# Mutations in a nanobody directed at a VapC family toxin

The target is a type II toxin-antitoxin system VapC family toxin from Saprospirales.

Target sequence: MLIDSNIIIIASKLTNIGVLNYLKKREKALCASIVSKIEVLGYHQLKQVEKEFLNNFFNAIPILQLDAVVAEKAIELRQRKPLSLADSILAATALVNNLPLFTDNIKDYAGIKGLKLISVDDALSSS

Starting nanobody, numbered sequentially along the chain: EVQLVESGGGLVQAGGSLRLSCVASGIDIDDYVMAWYRQPPGNERDWVATIYDDYIRYADSVKGRFTVSRDNAKNTLYLQMNSLEPEDTATYYCWDGTDQIWGQGTLVTVSS

Co-folded model of the target and the binder:
């Protein structure tokens, strides 16, 4: 399961225990994109407790690289619909690796053929 | 069948201390992200603290006064509340993030 940058940010606040428990139960199946690591750890206003959590989080899971195959897919996606650079790389990474994408922004990825999405609502209703 | 039972609430004067307990059954609390919430009279439920493995975070309003701890042998979560203020008056709940019906909680009343 590929985790979107927003989900990682939500987890780092340590206030949404539903999301935290969903991730903890699936920790062996989690991965993130290098773009998410840059976007999240590169944020200049991170609090020290968030920085500490995030460093350990990214060190504990596979980090998928932006290679030429992912880049070509991201280019194709951006040509079809107005996606941010980061969103296009995340969607492309998920498609190339045949992974579901966990996101709270389902609408941003709507209409991308072959992309499997997991919403926060799906995660919180999986009791 | 997960059950979380809160206890240790009561009437205390401002500046006083209480320790709340949350006894869990049906889960091992060490395997879960656990939190304390409180609901002041006539208000919505507010987040108080989260414990996730070695990470603990507190709401700004309780930081420095409240401490969360675990006793894994008793499968029990604790909330140590010091320097209590009237605004800490609430029903306190522990929670594991599921869509369960909230229990009755434990009432803490802080008088001035």
């Amino acid at each position: 399961m590929l985790i979107d940058s927003n989900i990682i940010i939500i987890a780092s606040k340590l206030t949404n225990i539903g999301v935290l428990n969903y991730l903890k139960k699936r920790e062996k199946a989690l991965c993130a994109s290098i773009v998410s690591k840059i976007e999240v750890l590169g944020y200049h206003q991170l609090k020290q407790v968030e920085k500490e959590f995030l460093n350990n989080f990214f060190n504990a899971i596979p980090i998928l690289q932006l290679d030429a195959v992912v880049a070509e897919k991201a280019i194709e996606l951006r040509q079809r619909k107005p996606l941010s650079l980061a969103d296009s790389i995340l969607a492309a990474t998920a498609l190339v690796n045949n992974l579901p994408l966990f996101t709270d922004n389902i609408k941003d990825y709507a209409g991308i053929k072959g992309l499997k999405l997991i919403s926060v609502d799906d995660a919180l209703s999986s009791s | 069948e997960v059950q979380l039972v809160e206890s240790g609430g009561g009437l205390v004067q401002a500046g006083g201390s209480l320790r709340l307990s949350c006894v869990a059954s049906g889960i091992d609390i060490d395997d879960y992200v656990m939190a304390w919430y409180r609901q002041p009279p006539g208000n919505e439920r507010d987040w108080v603290a989260t414990i996730y493995d070695d990470y603990i975070r507190y709401a700004d309003s309780v930081k420095g006064r409240f401490t969360v701890s675990r006793d894994n042998a008793k499968n029990t979560l604790y909330l140590q509340m010091n320097s209590l203020e009237p605004e800490d008056t609430a029903t306190y709940y522990c929670w594991d993030g599921t869509d369960q019906i909230w229990g009755q909680g434990t009432l803490v009343t802080v008088s001035s």

All structures and binding effects here are computed rather than measured, and may be mistaken.

1. The first step makes D31Y in CDR1 of the starting nanobody, which serves as the reference. D31 only grazes target K24. The variant ranks far lower, and the model cannot place it reliably on the toxin. So slight a contact does not explain the result, although losing an acid near a lysine, or adding a bulky ring, may contribute.

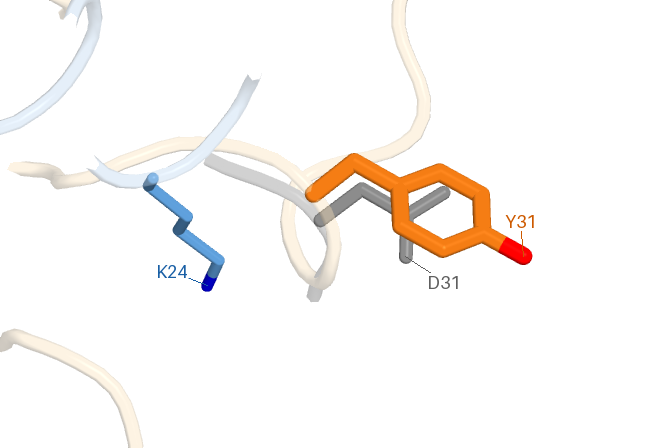
D31Y is shown near target K24, with the old side chain in gray, the new one in orange and target residues in blue. These views use one predicted model apiece and draw its polar contacts as dashes; a bond that most other predictions lack is treated as absent in the text.

2. Next comes V33L+R57D. In CDR1, V33 rests against target I17, L20 and N21, and its backbone hydrogen-bonds to N21. In CDR2, R57 touches target K13 and L14, hydrogen-bonds to the K13 backbone and lies near the like charge of K47. The pair is expected to reduce affinity sharply, and no dependable pose emerges. Leucine may fit poorly in the valine's space, but the charge reversal could also be responsible.

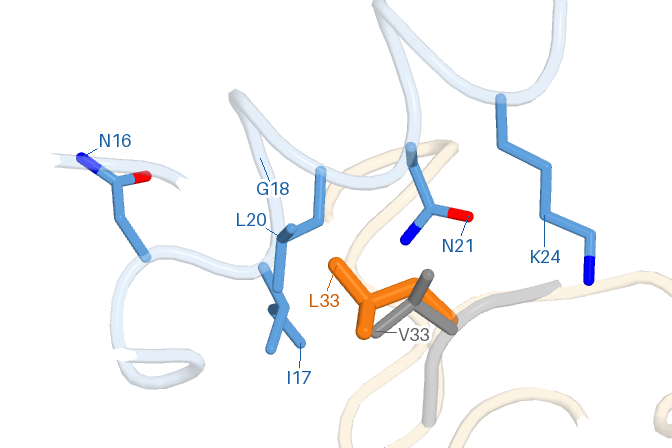
V33L is overlaid on the reference pose among target I17, L20, N21 and K24.

3. Y55R+R57Q changes two CDR2 residues. Y55 lies against target E52, F53 and N56 and hydrogen-bonds to N56, while R57 reaches target K13 and L14. The modelled interface deteriorates severely, leaving the binding mode uncertain. Arginine might seem a good partner for E52, but whatever it offers does not make up for replacing both side chains.

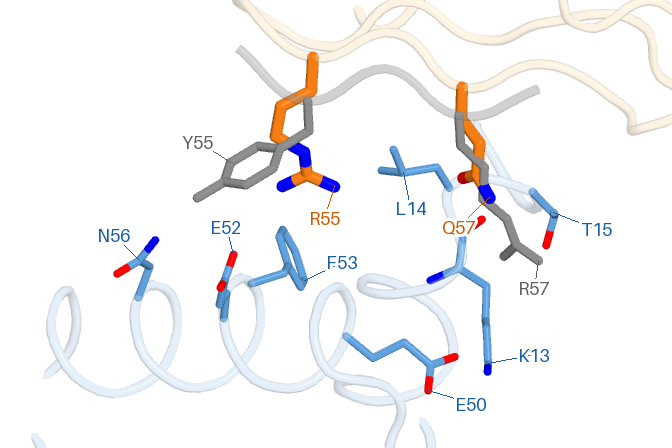
Y55R and R57Q appear with target K13, L14, E52, F53 and N56.

4. Y32P replaces a CDR1 tyrosine that leans on target K25. The design ranks much lower and has no trustworthy placement. An aromatic ring can shelter the hydrocarbon stem of a lysine. Proline gives up that surface and constrains the backbone beside binder V33, and either effect could account for the loss.

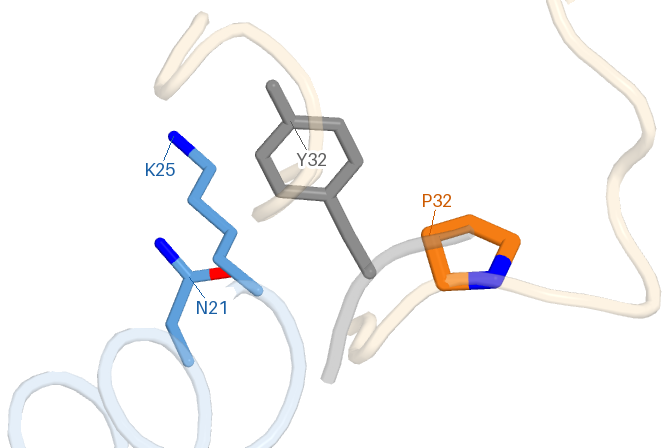
Y32P is shown with target N21 and K25.

5. In D31N+A35S, the nanobody's D31 is at the fringe of target K24, and its A35 contacts target I17. A large reduction in affinity is expected, with no convincing complex. Both mutations are modest in size, but one removes a charge and the other puts a hydroxyl beside a hydrophobic side chain. Their effects cannot be separated.

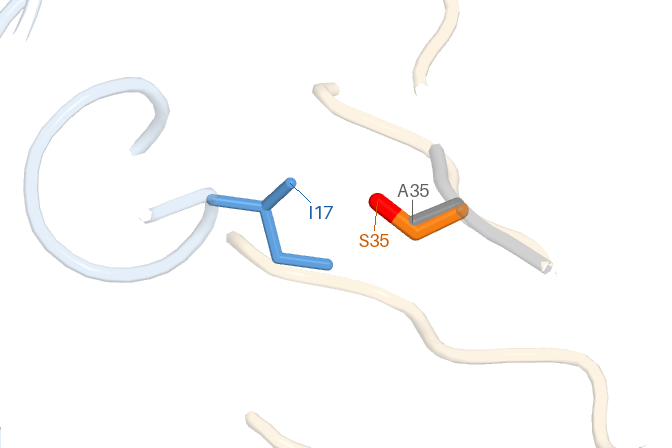
A35S is superimposed on the reference pose beside target I17.

6. Y55V+D96N exchanges the tyrosine covering target E52, F53 and N56, together with a CDR3 aspartate whose backbone hydrogen-bonds to target N21. The modelled interface improves, and this design becomes the reference. V55 touches only E52, N96 keeps the backbone bond, and binder R57 gains contact with target V49. The smaller residue may let CDR2 settle differently, or the neutral amide may suit position 96 better. Evidently the tyrosine's bond to N56 is dispensable in this combination.

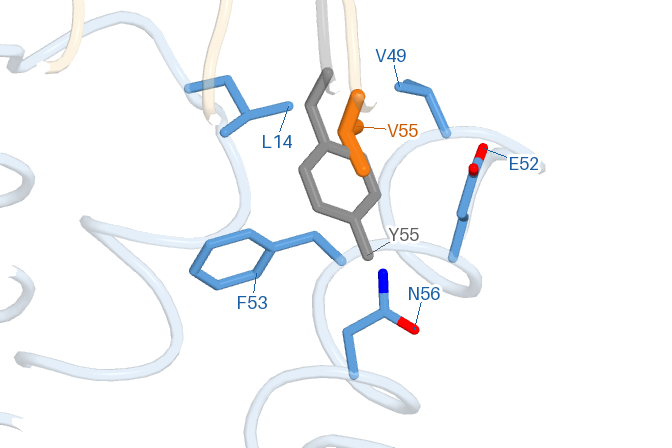
Y55V is shown with target L14, V49, E52, F53 and N56.

7. D31Y+Y32I alters the neighboring CDR1 residues that skim target K24 and rest on target K25. The variant ranks far below the new reference, and its position on the toxin is unresolved. D31Y alone had a similar effect in step 1, so little can be learned here about isoleucine at 32.

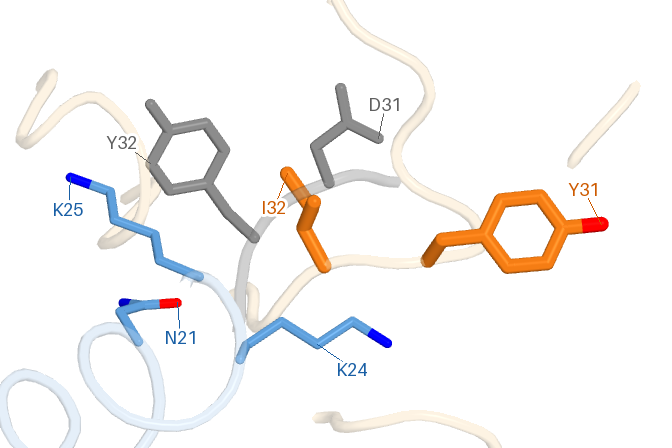
D31Y and Y32I appear with target N21, K24 and K25.

8. D54N converts an acid to an amide in CDR2, where D54 makes only glancing contact with target E52. The mutation is expected to reduce affinity greatly, and the model finds no reliable pose. The contacts do not explain this, since removing an acid near a glutamate should be harmless. The aspartate may instead help to shape its own loop.

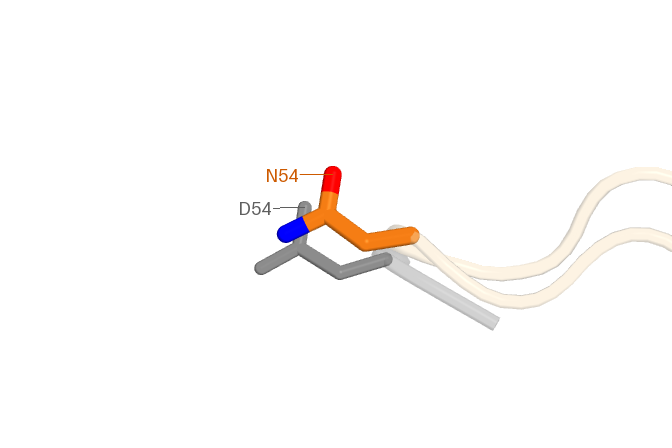
D54N is shown with no target residue near enough to be drawn.

9. V33L+N96D changes the valine seated on target I17, L20 and N21 and restores the original aspartate at 96. Both reference residues hydrogen-bond to N21 through their backbones. The modelled interface deteriorates markedly, and no clear pose remains. Aspartate was compatible with a pose in the starting design, whereas leucine also featured in step 2. Suspicion therefore falls on the leucine, though it is not tested alone.

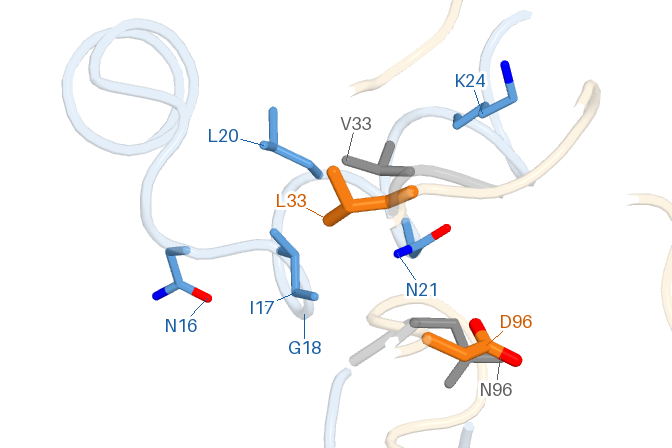
V33L and N96D are overlaid on the reference pose near target I17, G18, L20 and N21.

10. T50R+V55G acts on CDR2. T50 hydrogen-bonds to the backbone of target L14 and nestles against L14 and I17, while V55 touches target E52. The pair ranks far lower, without a credible binding mode. A long, charged arginine is probably hard to accommodate between hydrophobic residues. Glycine also removes a contact and may loosen the loop.

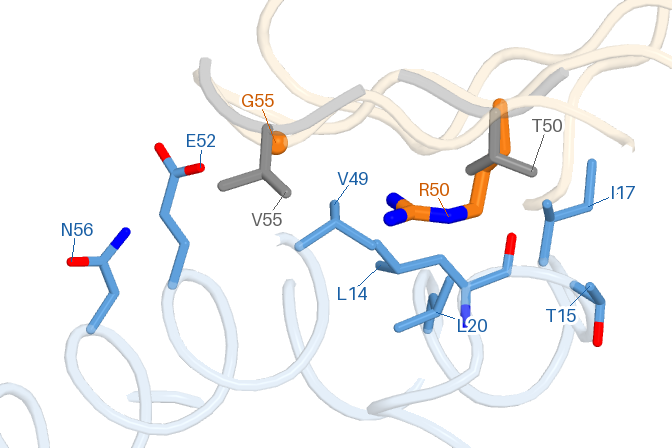
T50R and V55G are laid onto the reference pose with target L14, I17, V49 and E52.

11. V33I+D54N adds a carbon to the valine facing target I17, L20 and N21 and neutralizes the aspartate at the edge of target E52. Affinity is expected to fall steeply, and the model cannot settle on a complex. Because D54N did as much by itself in step 8, the result does not show whether isoleucine fits at 33.

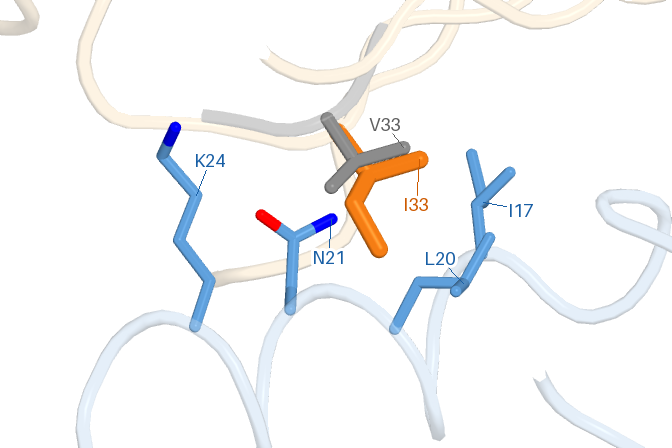
V33I is superimposed on the reference pose among target I17, L20, N21 and K24.

12. W95Y+Q100N makes two changes in CDR3. W95 lies against target I17, and Q100 has no persistent contact with the toxin. The design ranks higher and takes over as the reference. Y95 still meets I17, and N100 stays out of steady contact. The smaller aromatic ring may fit the isoleucine more comfortably, although an indirect effect of N100 on the loop is also possible.

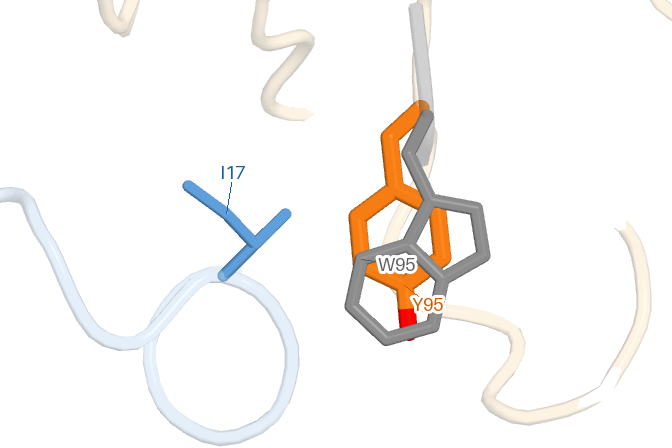
W95Y is shown against target I17.

13. R57A trims the arginine that hydrogen-bonds to the backbone of target K13, touches K13, L14 and V49, and sits close to target K47. This mutation is expected to enhance affinity and is carried into the reference. A57 keeps the hydrophobic contacts with L14 and V49, while both the K13 interactions and the proximity of like charges disappear. Relief of repulsion or crowding plausibly outweighs the lost hydrogen bond. Aspartate and glutamine also removed the positive charge in steps 2 and 3, but they are larger and more polar than alanine and came with other mutations.

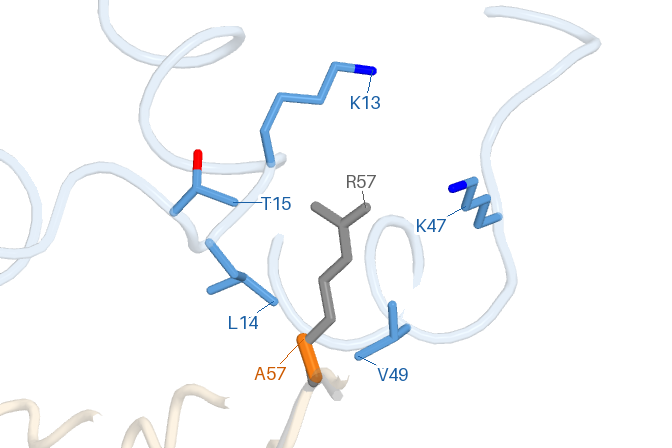
R57A appears with target K13, L14, K47 and V49.

14. Y52G removes a CDR2 ring that rests on target L20 and F53. The modelled interface deteriorates greatly. G52 makes no steady contact, binder V33 loses its packing against target N21 and K24, and framework Y37 parts from target I17. Binder V55 does gain contact with target L14, but this is not enough. The tyrosine appears both to cover a hydrophobic patch and to hold the surrounding interface in position.

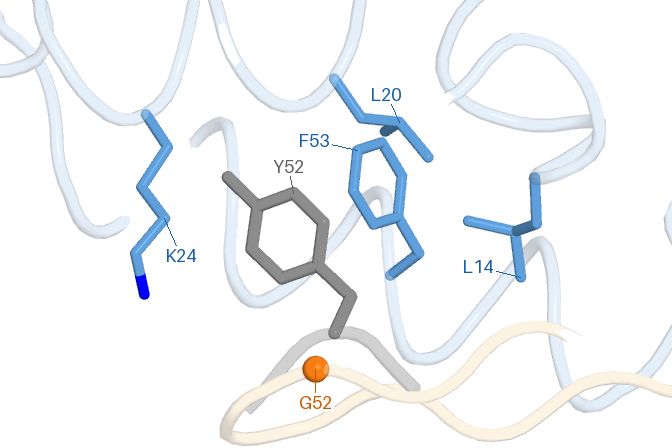
Y52G is shown with target L14, L20, K24 and F53.

15. D53R+N96V replaces the CDR2 aspartate that forms a salt bridge with target K24 and the CDR3 asparagine whose backbone bonds to target N21. The variant ranks much lower. R53 lies along K24 and pairs with target E27 instead, while V96 merely brushes target I17 and no longer bonds to N21. Binder D30 gains a backbone hydrogen bond to K24, and binder V33 loses contact with that lysine. The new polar interactions seem a poor exchange for the old ones, though neither mutation can be blamed alone.

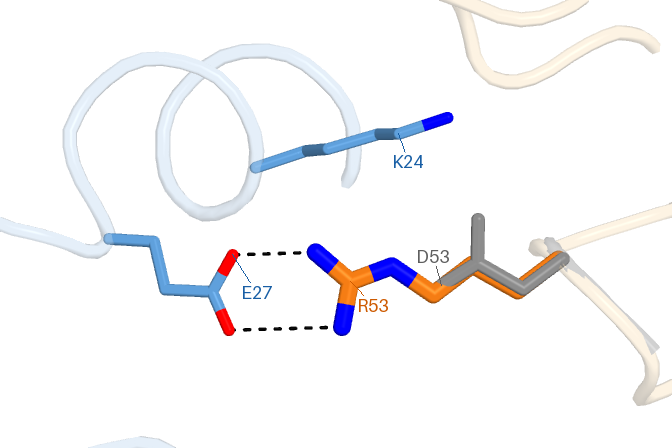
D53R appears with target K24 and E27.

16. Y32D+G97K changes the tyrosine on target K25 and a CDR3 glycine lying just within reach of target I17, G18 and N21. It is expected to reduce affinity strongly and yields no reliable placement. Aspartate could in principle pair with K25, but it lacks the ring, as did the earlier replacements at 32. Lysine may also be too large where the glycine approaches the target helix.

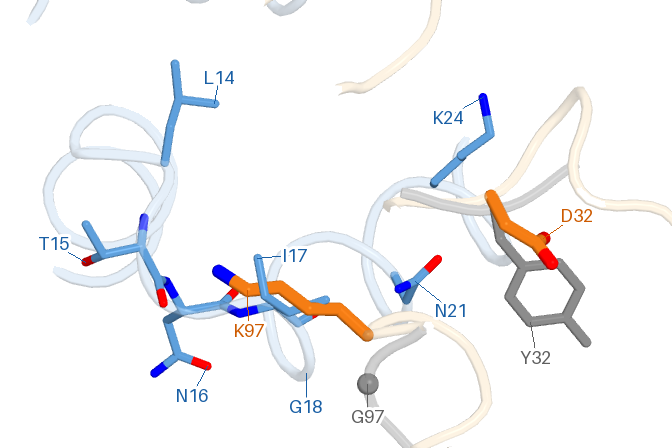
Y32D and G97K are overlaid on the reference pose near target I17, G18, N21 and K24.

17. D30S replaces a CDR1 aspartate that scarcely reaches target K24. The ranking is essentially unchanged, and the reference is retained. S30 has the same marginal contact, which suggests that the charge at this peripheral position contributes little.

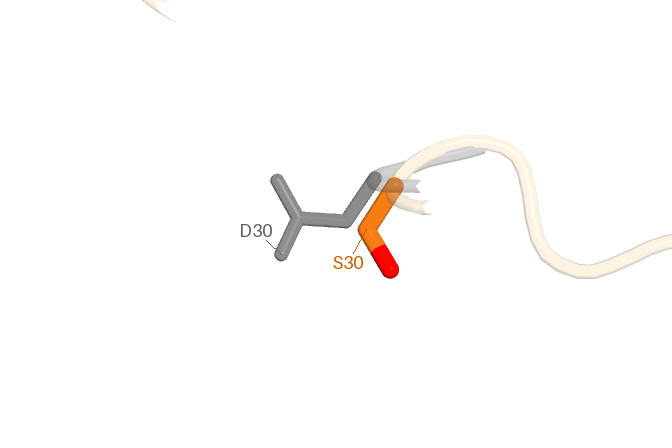
D30S is shown with no target residue within drawing range.

18. T50K+G97N alters the threonine held against target L14 and I17 and the glycine bordering target I17, G18 and N21. The modelled interface deteriorates drastically, leaving no well-defined pose. As in steps 10 and 16, a long cation at 50 or a side chain at 97 may crowd the approach to I17. Neither position is tested in isolation.

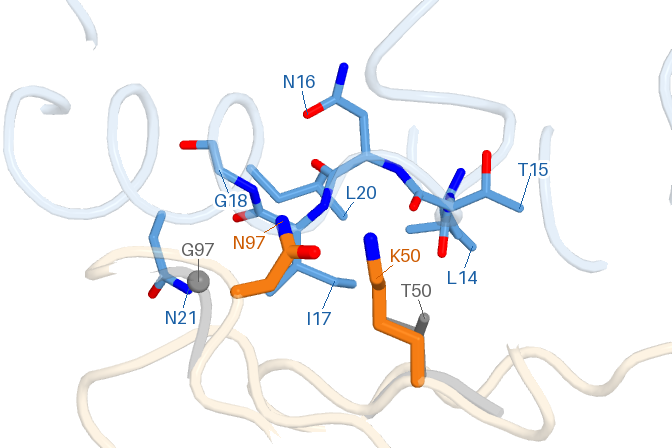
T50K and G97N are laid onto the reference pose with target L14, I17, G18 and N21.

The best design is the reference from step 13, which carries Y55V+R57A+W95Y+D96N+Q100N. It ranks far higher than the starting nanobody, and its interface is predicted with confidence.

Final sequence: EVQLVESGGGLVQAGGSLRLSCVASGIDIDDYVMAWYRQPPGNERDWVATIYDDVIAYADSVKGRFTVSRDNAKNTLYLQMNSLEPEDTATYYCYNGTDNIWGQGTLVTVSS

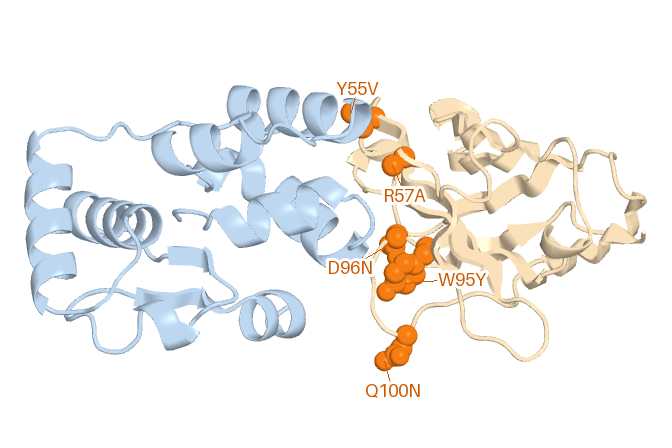
The final complex has the target in pale blue, the nanobody in pale orange and the side chains that differ from the start as orange spheres.

The predictions favor a binder that fits closely around target I17 and the adjoining L14, L20 and F53. Binder V33, A35, Y37, T50 and Y95 surround I17, and framework W47 rests on target T15. An aromatic ring at binder position 52 covers L20 and F53, and another at 32 lies on target K25. Compact nonpolar residues suit the rest of CDR2's contact surface, with V55 against target E52 and F53 and A57 against target L14 and V49. The favored polar anchors are the salt bridge from binder D53 to target K24, the hydrogen bond from T50 to the L14 backbone, and the bonds from the backbones of V33 and N96 to target N21.

The predictions argue against stripping the ring from binder position 52, putting proline at 32 or keeping arginine at 57 near target K47. They also favor retaining D31 and D54, despite their slight contacts. On the weaker evidence of paired mutations, they discourage larger side chains at 33 and 97, long cations at 50 and a reversal of charge at 53.